The target, an HNH endonuclease from Acinetobacter, poses a mixed chemical problem. The site combines nonpolar side chains, exposed backbone groups and charges of both signs, and a binder must cover the greasy parts without leaving polar groups stranded. All structures and binding outcomes here come from computer prediction, not from measurement.

Target sequence: MSYKLPKPGTHKAQLLVQLLNGNVVRNSKAKNDLDTANPATAMSQLRLDDHWDDLIERKRIPSKSSTGHDVYVKEYYMTAKTIMELKDSDPRIEKYLEHHRKS

Starting nanobody: QVKLEESGGGLVQAGGSLRLSCAASERISDDYITAWFRQAPGAEREFVAVILSSGKSTYYADSVKGRFTISRDNAKVTVYLQMNNLKREDTAVYFCAVGSEDTPFRSSEGYKYWGQGTQVTVSS

A model of the two together, with the target as the first chain:
């Protein structure tokens, strides 16, 4: 399934730009996997509706809540290899990044 | 165990140029990336530029794009950072780092090997 670039100004677009810039996006939600089962979240929509899931890595990091309970932090990122292959193969990627630098 | 040594730092006037070198103690495999980071006094270490071991794919921080060029020699032993049109804001200690291409490139946590740093000071 070919990926789709979300409309600029959406939360999905902001997340994708963060990922393409080589940043780690952290989600401190509770330890269940509701993110993949909850299509309303911007990260889930980006991954599943816009078909970025095969290009985004996901990692669970043990952590503590503000009240001291054990929780997981989910980290999302694109590898350096993936980002550079995208930039090399799809000229829309650099244009998309440039557009968001001005906003 | 790979050891990295930066060189080429120094004092330069604004608008000037410097070329930094990052020499590795051994040939770096093709599945690694090499990046430059910098740290100004009192600031967090920030990403500057990255190059894949193949030597063709690069990415730059917005603040240096168009002024800095990262490159690699044919022997894959030395990575360079050519810094043109230097500004006072470029003053920092510059570090080279090597990590896996399977990590996000802006996160310093993904880099296994670090140099000791080289000072770049841009005077007005």
């Amino acid at each position: 399934m070919s990926y789709k670039l979300p409309k600029p100004g959406t939360h999905k677009a902001q997340l994708l730009v963060q990922l393409l810039n080589g940043n780690v996006v952290r989600n401190s939600k509770a330890k269940n996997d509701l993110d993949t089962a909850n299509p309303a979240t911007a990260m889930s929509q980006l991954r599943l509706d816009d078909h970025w899931d095969d290009l985004i890595e996901r990692k669970r990091i043990p952590s503590k809540s503000s009240t001291g309970h054990d929780v997981y932090v989910k980290e999302y990122y694109m590898t350096a290899k993936t980002i550079m292959e995208l930039k090399d193969s799809d000229p829309r990627i650099e244009k998309y990044l440039e557009h968001h630098r001005k906003s | 165990q790979v050891k990295l040594e930066e060189s080429g730092g120094g004092l330069v006037q604004a608008g000037g140029s410097l070329r930094l070198s990052c020499a590795a103690s051994e040939r770096i495999s093709d599945d690694y990336i090499t990046a430059w980071f910098r740290q100004a006094p009192g600031a967090e270490r920030e990403f500057v530029a990255v190059i894949l071991s193949s030597g063709k794919s690069t990415y730059y921080a917005d603040s240096v794009k168009g002024r800095f060029t990262i490159s690699r020699d044919n022997a894959k032993v030395t990575v360079y950072l050519q810094m043109n049109n230097l500004k006072r804001e470029d003053t920092a200690v510059y570090f080279c780092a090597v990590g896996s291409e399977d990590t996000p490139f802006r996160s310093s946590e993904g880099y296994k090997y670090w140099g000791q740093g080289t000072q770049v000071t841009v005077s007005s």

Residues are numbered sequentially along each chain, not by an antibody scheme. Each mutant is made from, and compared with, the running best.

## Mutant 1: position 110

Problem. What does tyrosine in place of the binder's Gly110, in CDR3, do?

Solution. It is predicted to improve binding. Glycine has no steady contact, whereas tyrosine packs against target Val24 and hydrogen-bonds to target Glu75. A ring tipped with a hydroxyl seems to suit this pairing of nonpolar and acidic neighbours. Tyr110 joins the running best.

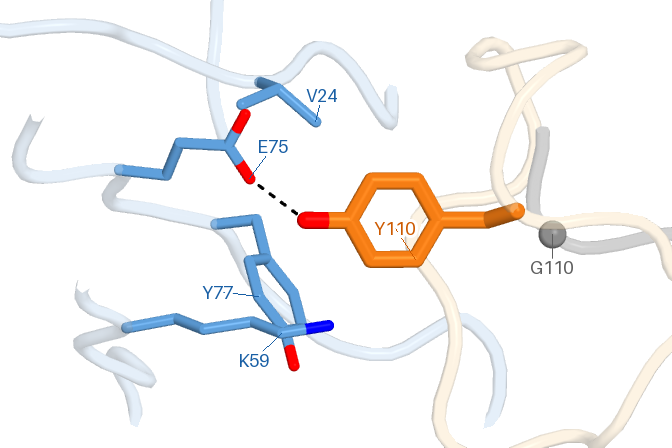
Tyrosine (new side chain, orange) in place of Gly110 (old, gray), with target Val24, Lys59, Glu75 and Tyr77 (blue). Throughout, dashed lines are the polar contacts of just the one model drawn; the discussion ignores those that don't recur across predictions.

## Mutant 2: position 106

Problem. How does proline in place of the binder's Arg106, in CDR3, fare?

Solution. It ranks far worse and is dropped. Arginine packs on target Asn21 and Gly22, hydrogen-bonds to the Asn21 backbone, and pairs its own backbone with that of Gly22. Proline keeps only the Gly22 packing. Its lack of an amide hydrogen probably prevents the backbone pairing.

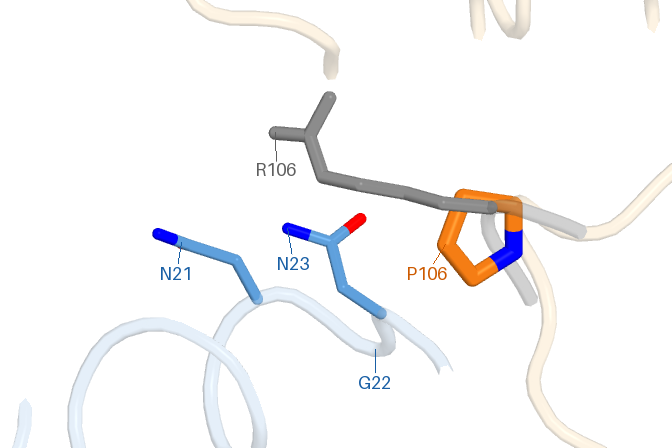
Proline in place of Arg106, with target Asn21, Gly22 and Asn23.

## Mutant 3: position 102

Problem. Does glutamate in place of the binder's Asp102, in CDR3, matter?

Solution. The ranking is about level, so aspartate stays. It only grazes target Tyr77 and Thr79. The longer acid also brushes target Lys81, but forms no salt bridge.

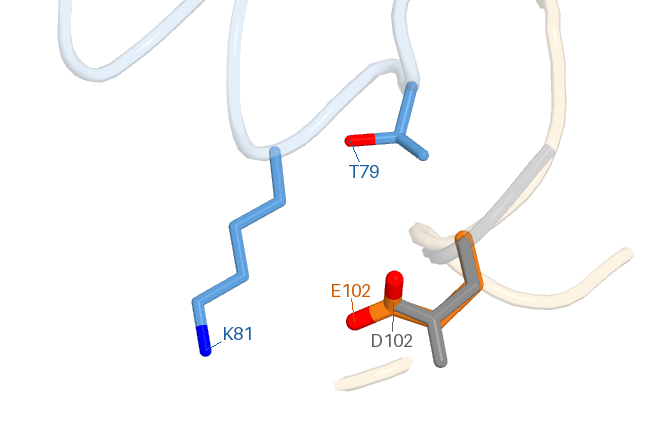
Glutamate in place of Asp102, with target Thr79 and Lys81.

## Mutant 4: position 102

Problem. What about serine in place of the binder's Asp102?

Solution. Predicted binding is essentially unchanged, and the running best stands. Serine makes the same faint contacts with target Tyr77 and Thr79, suggesting that the negative charge contributes little.

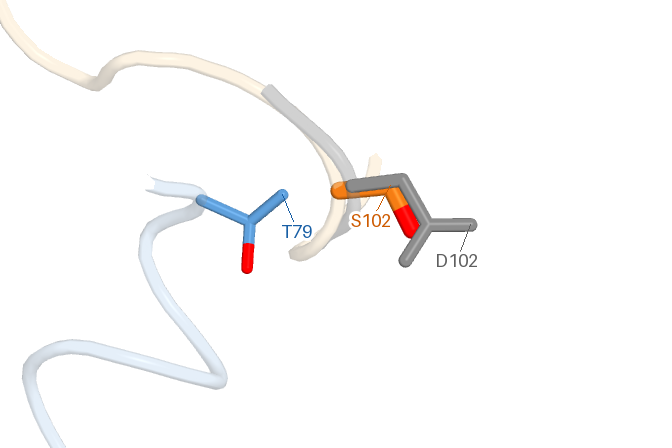
Serine in place of Asp102, with target Thr79.

## Mutant 5: positions 57 and 104

Problem. What follows from methionine in place of the binder's Ser57, in CDR2, with leucine in place of Pro104, in CDR3?

Solution. The pair brings a large predicted loss and is discarded. Methionine keeps serine's packing on target Met84 and adds Asp88; leucine keeps proline's on target Val24 and Tyr77 and adds Gly22. Elsewhere, however, binder Phe105 leaves target Asn21, binder Arg106 loses its backbone bond to Gly22, and binder Glu109 loses its salt bridge to target Arg26. Removing the rigid proline may distort CDR3, though neither change is tested alone.

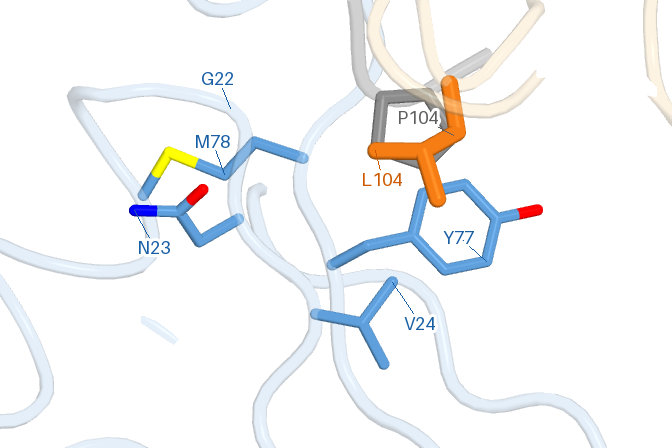
Leucine in place of Pro104, with target Gly22, Asn23, Val24, Tyr77 and Met78.

## Mutant 6: position 106

Problem. How does phenylalanine in place of the binder's Arg106 compare?

Solution. It scores far below the running best and is set aside. The model cannot place this mutant reliably, so there are no new contacts to interpret. Perhaps a rigid ring fits poorly beside target Asn21 and Gly22, where flexible arginine can bend.

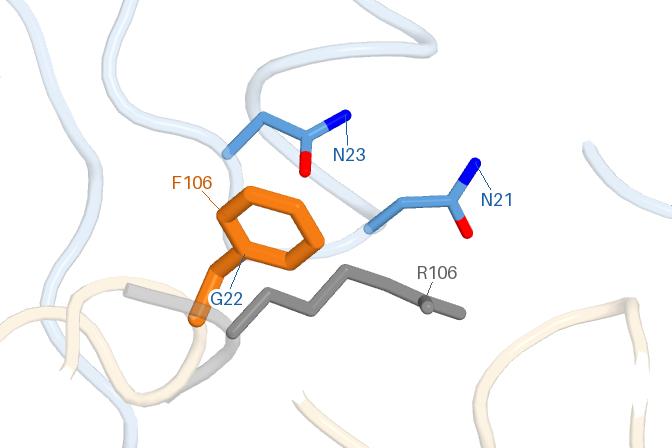
Phenylalanine in place of Arg106, with target Asn21, Gly22 and Asn23.

## Mutant 7: position 109

Problem. What is the effect of aspartate in place of the binder's Glu109, in CDR3?

Solution. The two rank about equally, and glutamate remains. The shorter acid hardly reaches target Arg26, giving up a salt bridge, but it also escapes the like charge of target Glu75. These effects may cancel.

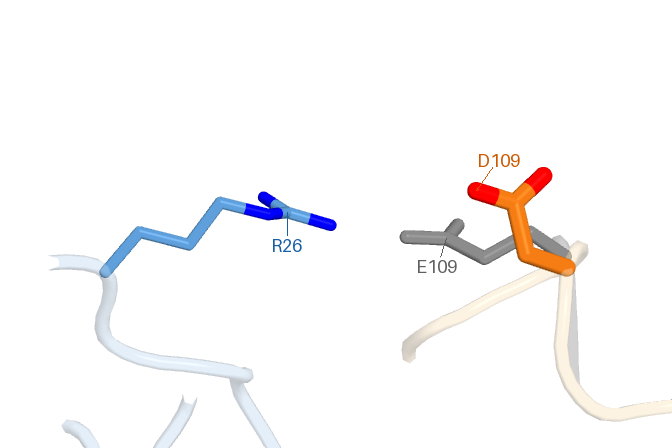
Aspartate in place of Glu109, with target Arg26.

## Mutant 8: position 106

Problem. Where does alanine in place of the binder's Arg106 rank?

Solution. It scores above the running best and replaces it. Alanine gives up arginine's contacts with target Asn21 but keeps the packing and backbone hydrogen bond with Gly22. The backbone seems to do the essential work, which a small side chain allows without proline's missing hydrogen or phenylalanine's bulk.

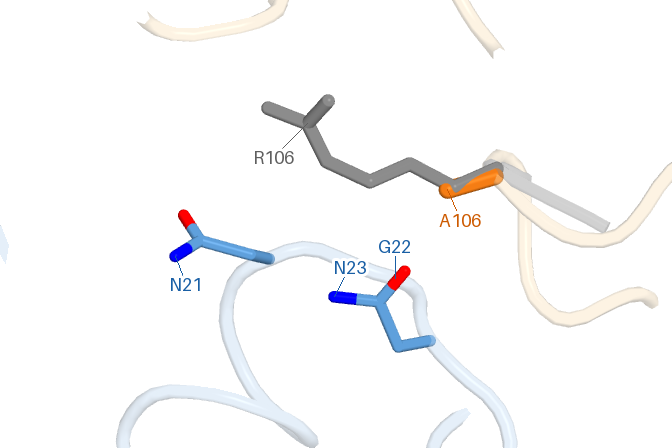
Alanine in place of Arg106, with target Asn21, Gly22 and Asn23.

## Mutant 9: position 112

Problem. What happens with aspartate in place of the binder's Lys112, in CDR3?

Solution. There is no clear predicted gain or loss, so lysine stays. Neither residue touches the target steadily, which probably explains why reversing the charge goes unnoticed.

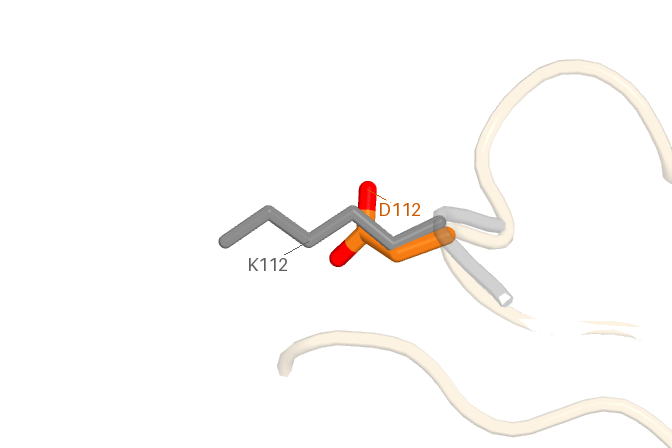
Aspartate in place of Lys112, with no target residue near enough to draw.

## Mutant 10: position 101

Problem. How does arginine in place of the binder's Glu101, in CDR3, perform?

Solution. It roughly ties with the running best and is not adopted. Both residues pack on target Lys81 and bond backbone to backbone with target Ala80 and Lys81. Main-chain bonds need no particular side-chain charge, which may explain the tolerance.

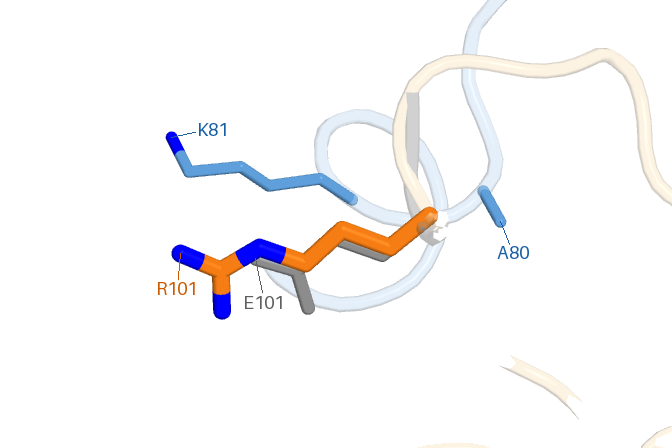
Arginine in place of Glu101, with target Ala80 and Lys81.

## Mutant 11: position 110

Problem. What does glutamine in place of the binder's Tyr110 do?

Solution. It is predicted to impair binding, so tyrosine is retained. In the running best, tyrosine rests on target Val24 and Tyr77 and hydrogen-bonds to Glu75, while glutamine merely skims Glu75. Polarity without the ring's reach and surface appears insufficient.

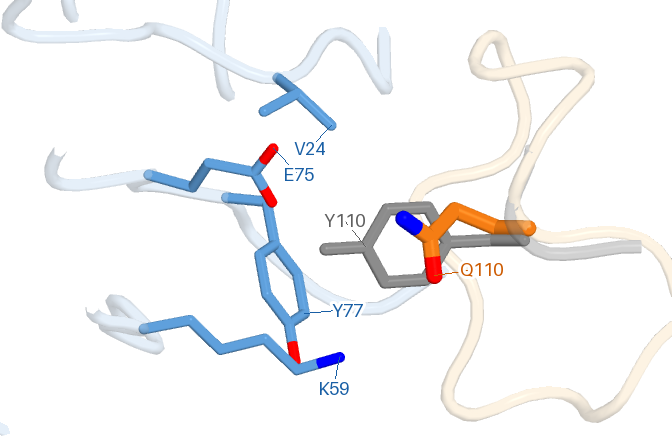
Glutamine in place of Tyr110, with target Val24, Lys59, Glu75 and Tyr77.

## Mutant 12: position 102

Problem. With Ala106 now in the binder, how does serine in place of Asp102 fare?

Solution. Again the ranking hardly moves, and aspartate stays. Both residues touch target Tyr77 and Thr79 only lightly. Binder Leu52 gains packing on target Ala80, with no evident benefit.

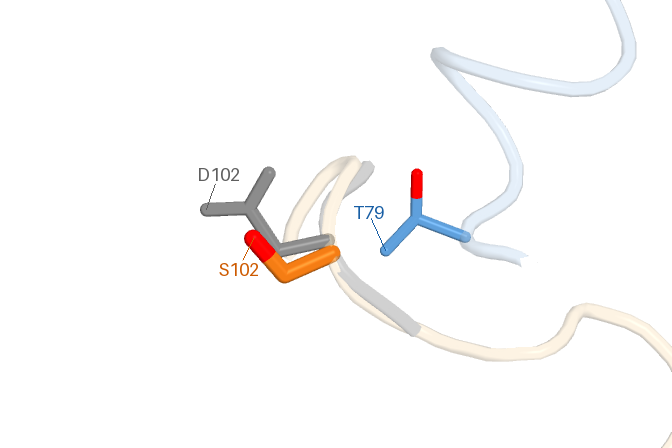
Serine in place of Asp102, with target Thr79.

## Mutant 13: positions 101 and 106

Problem. What comes of leucine in place of the binder's Glu101, with threonine in place of Ala106?

Solution. The mutant is far inferior by the score and is dropped. Both positions keep their backbone bonds; leucine adds packing on target Ala80, and threonine adds hydrogen bonds to target Asn23 and the Gly22 backbone. In the binder's framework, though, Asp62 loses its packing and salt bridge with target Arg101, and Lys65 its bridge to target Glu94. The whole binder may have shifted, but neither change can be singled out.

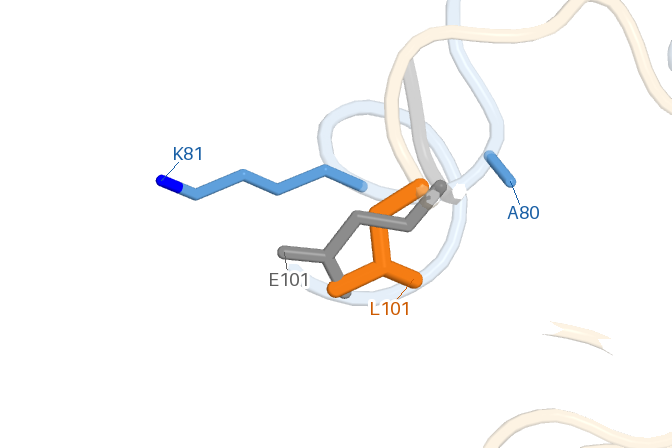
Leucine in place of Glu101, with target Ala80 and Lys81.

## Mutant 14: positions 102 and 104

Problem. How does the binder respond to glycine in place of Asp102, with isoleucine in place of Pro104?

Solution. It ranks far worse, and neither change is kept. No dependable bound structure emerges. Adding flexible glycine while removing the proline that lies on target Val24 and Tyr77 could loosen the loop, but that is conjecture.

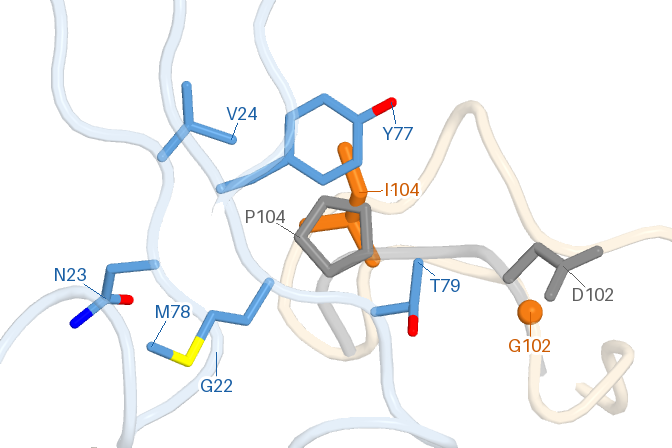
Isoleucine in place of Pro104 and glycine in place of Asp102, with target Gly22, Asn23, Val24, Tyr77, Met78 and Thr79.

## Mutant 15: position 105

Problem. What results from asparagine in place of the binder's Phe105, in CDR3?

Solution. A large predicted loss results, and phenylalanine stays. It packs among target Asn21, Gly22, Ala80 and Ile83, and its backbone bonds to Gly22. Asparagine offers only a hydrogen bond to the Asn21 backbone, and binder Lys65 loses its bridge to target Glu94. The ring seems to be a hydrophobic anchor that a small amide cannot replace.

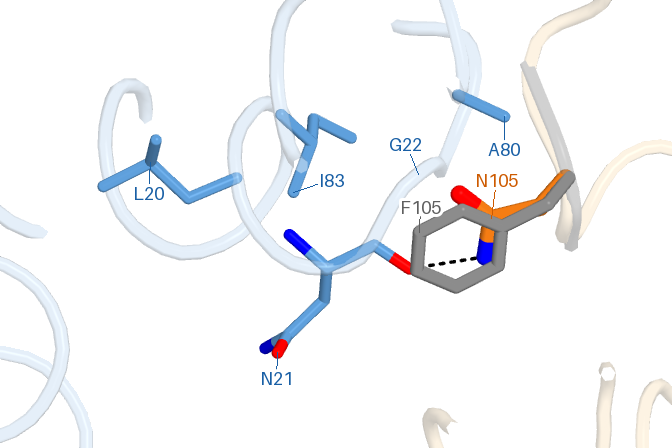
Asparagine in place of Phe105, with target Leu20, Asn21, Gly22, Ala80 and Ile83.

## Mutant 16: positions 103 and 107

Problem. What is the effect of serine in place of the binder's Thr103, with alanine in place of Ser107, both in CDR3?

Solution. The pair is superior by the score, and both enter the running best. Position 103 keeps its backbone bond to target Ala80, and position 107 still just grazes target Gly22 and Val24. Binder Leu52 gains packing on Ala80, but it did so in mutant 12 without benefit. The contacts leave the gain unexplained, and neither change can claim it alone.

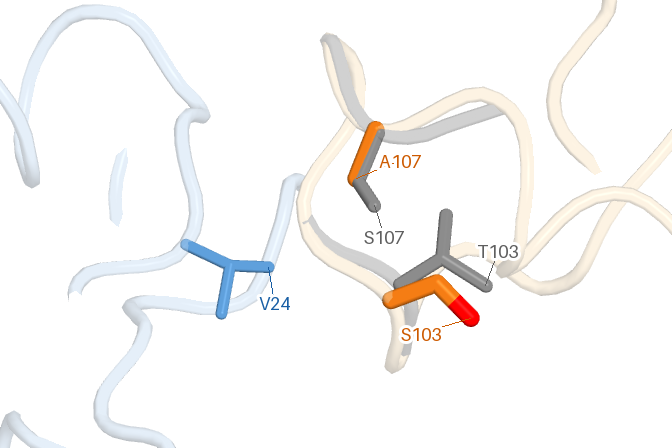
Serine in place of Thr103 and alanine in place of Ser107, with target Val24.

## Mutant 17: positions 53 and 101

Problem. How does leucine in place of the binder's Ser53, in CDR2, fare alongside arginine in place of Glu101?

Solution. Predicted binding stays about the same, so the running best stands. Position 53 has no lasting target contact either way, and arginine again preserves the backbone bonds to target Ala80 and Lys81 and the packing on Lys81.

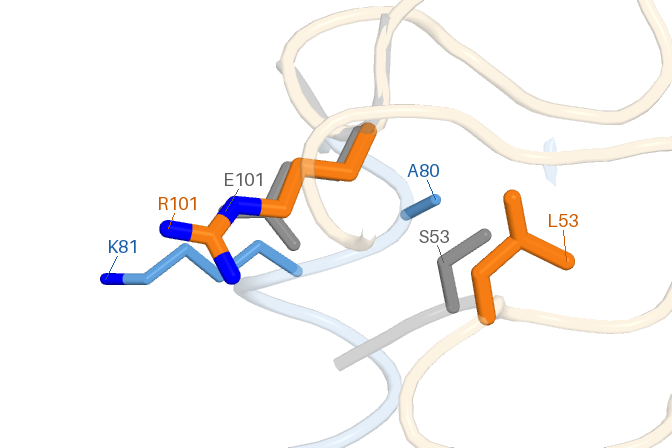
Arginine in place of Glu101 and leucine in place of Ser53, with target Ala80 and Lys81.

## What the target wants

Mutant 16 is the overall best. It carries Ser103, Ala106, Ala107 and Tyr110, ranks far better than the start, and has a confidently predicted interface.

Final nanobody: QVKLEESGGGLVQAGGSLRLSCAASERISDDYITAWFRQAPGAEREFVAVILSSGKSTYYADSVKGRFTISRDNAKVTVYLQMNNLKREDTAVYFCAVGSEDSPFAASEYYKYWGQGTQVTVSS

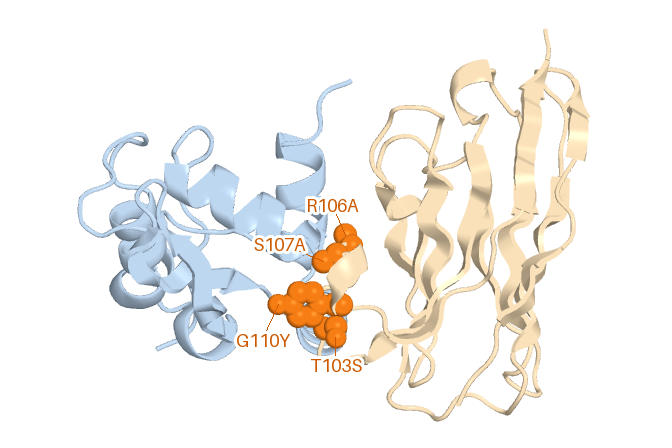
The final complex, with the target pale blue, the binder pale orange and side chains that differ from the start as orange spheres.

The predictions favor a CDR3 whose backbone pairs with the target's: binder positions 101 and 103 with target Ala80, 101 also with Lys81, and 106 with Gly22. They favor phenylalanine at 105 against target Ala80 and Ile83, alanine at 106, and tyrosine at 110 to cover target Val24 and Tyr77 while bonding to Glu75. Serine at 103 and alanine at 107 are favored as a pair.

Outside CDR3, binder Ile33, Leu52, Ser57 and Tyr59 cover the target helix bearing Ala80, Ile83, Met84 and Lys87, and binder Asp62 forms a salt bridge with target Arg101. None of these is varied alone.

Charge changes at binder positions 101, 102 and 112 make little predicted difference. The predictions disfavor proline or phenylalanine at 106, asparagine at 105 and glutamine at 110. Pro104 is best kept, although its replacements are tested only alongside other changes, and added local contacts deserve caution when they cost contacts elsewhere.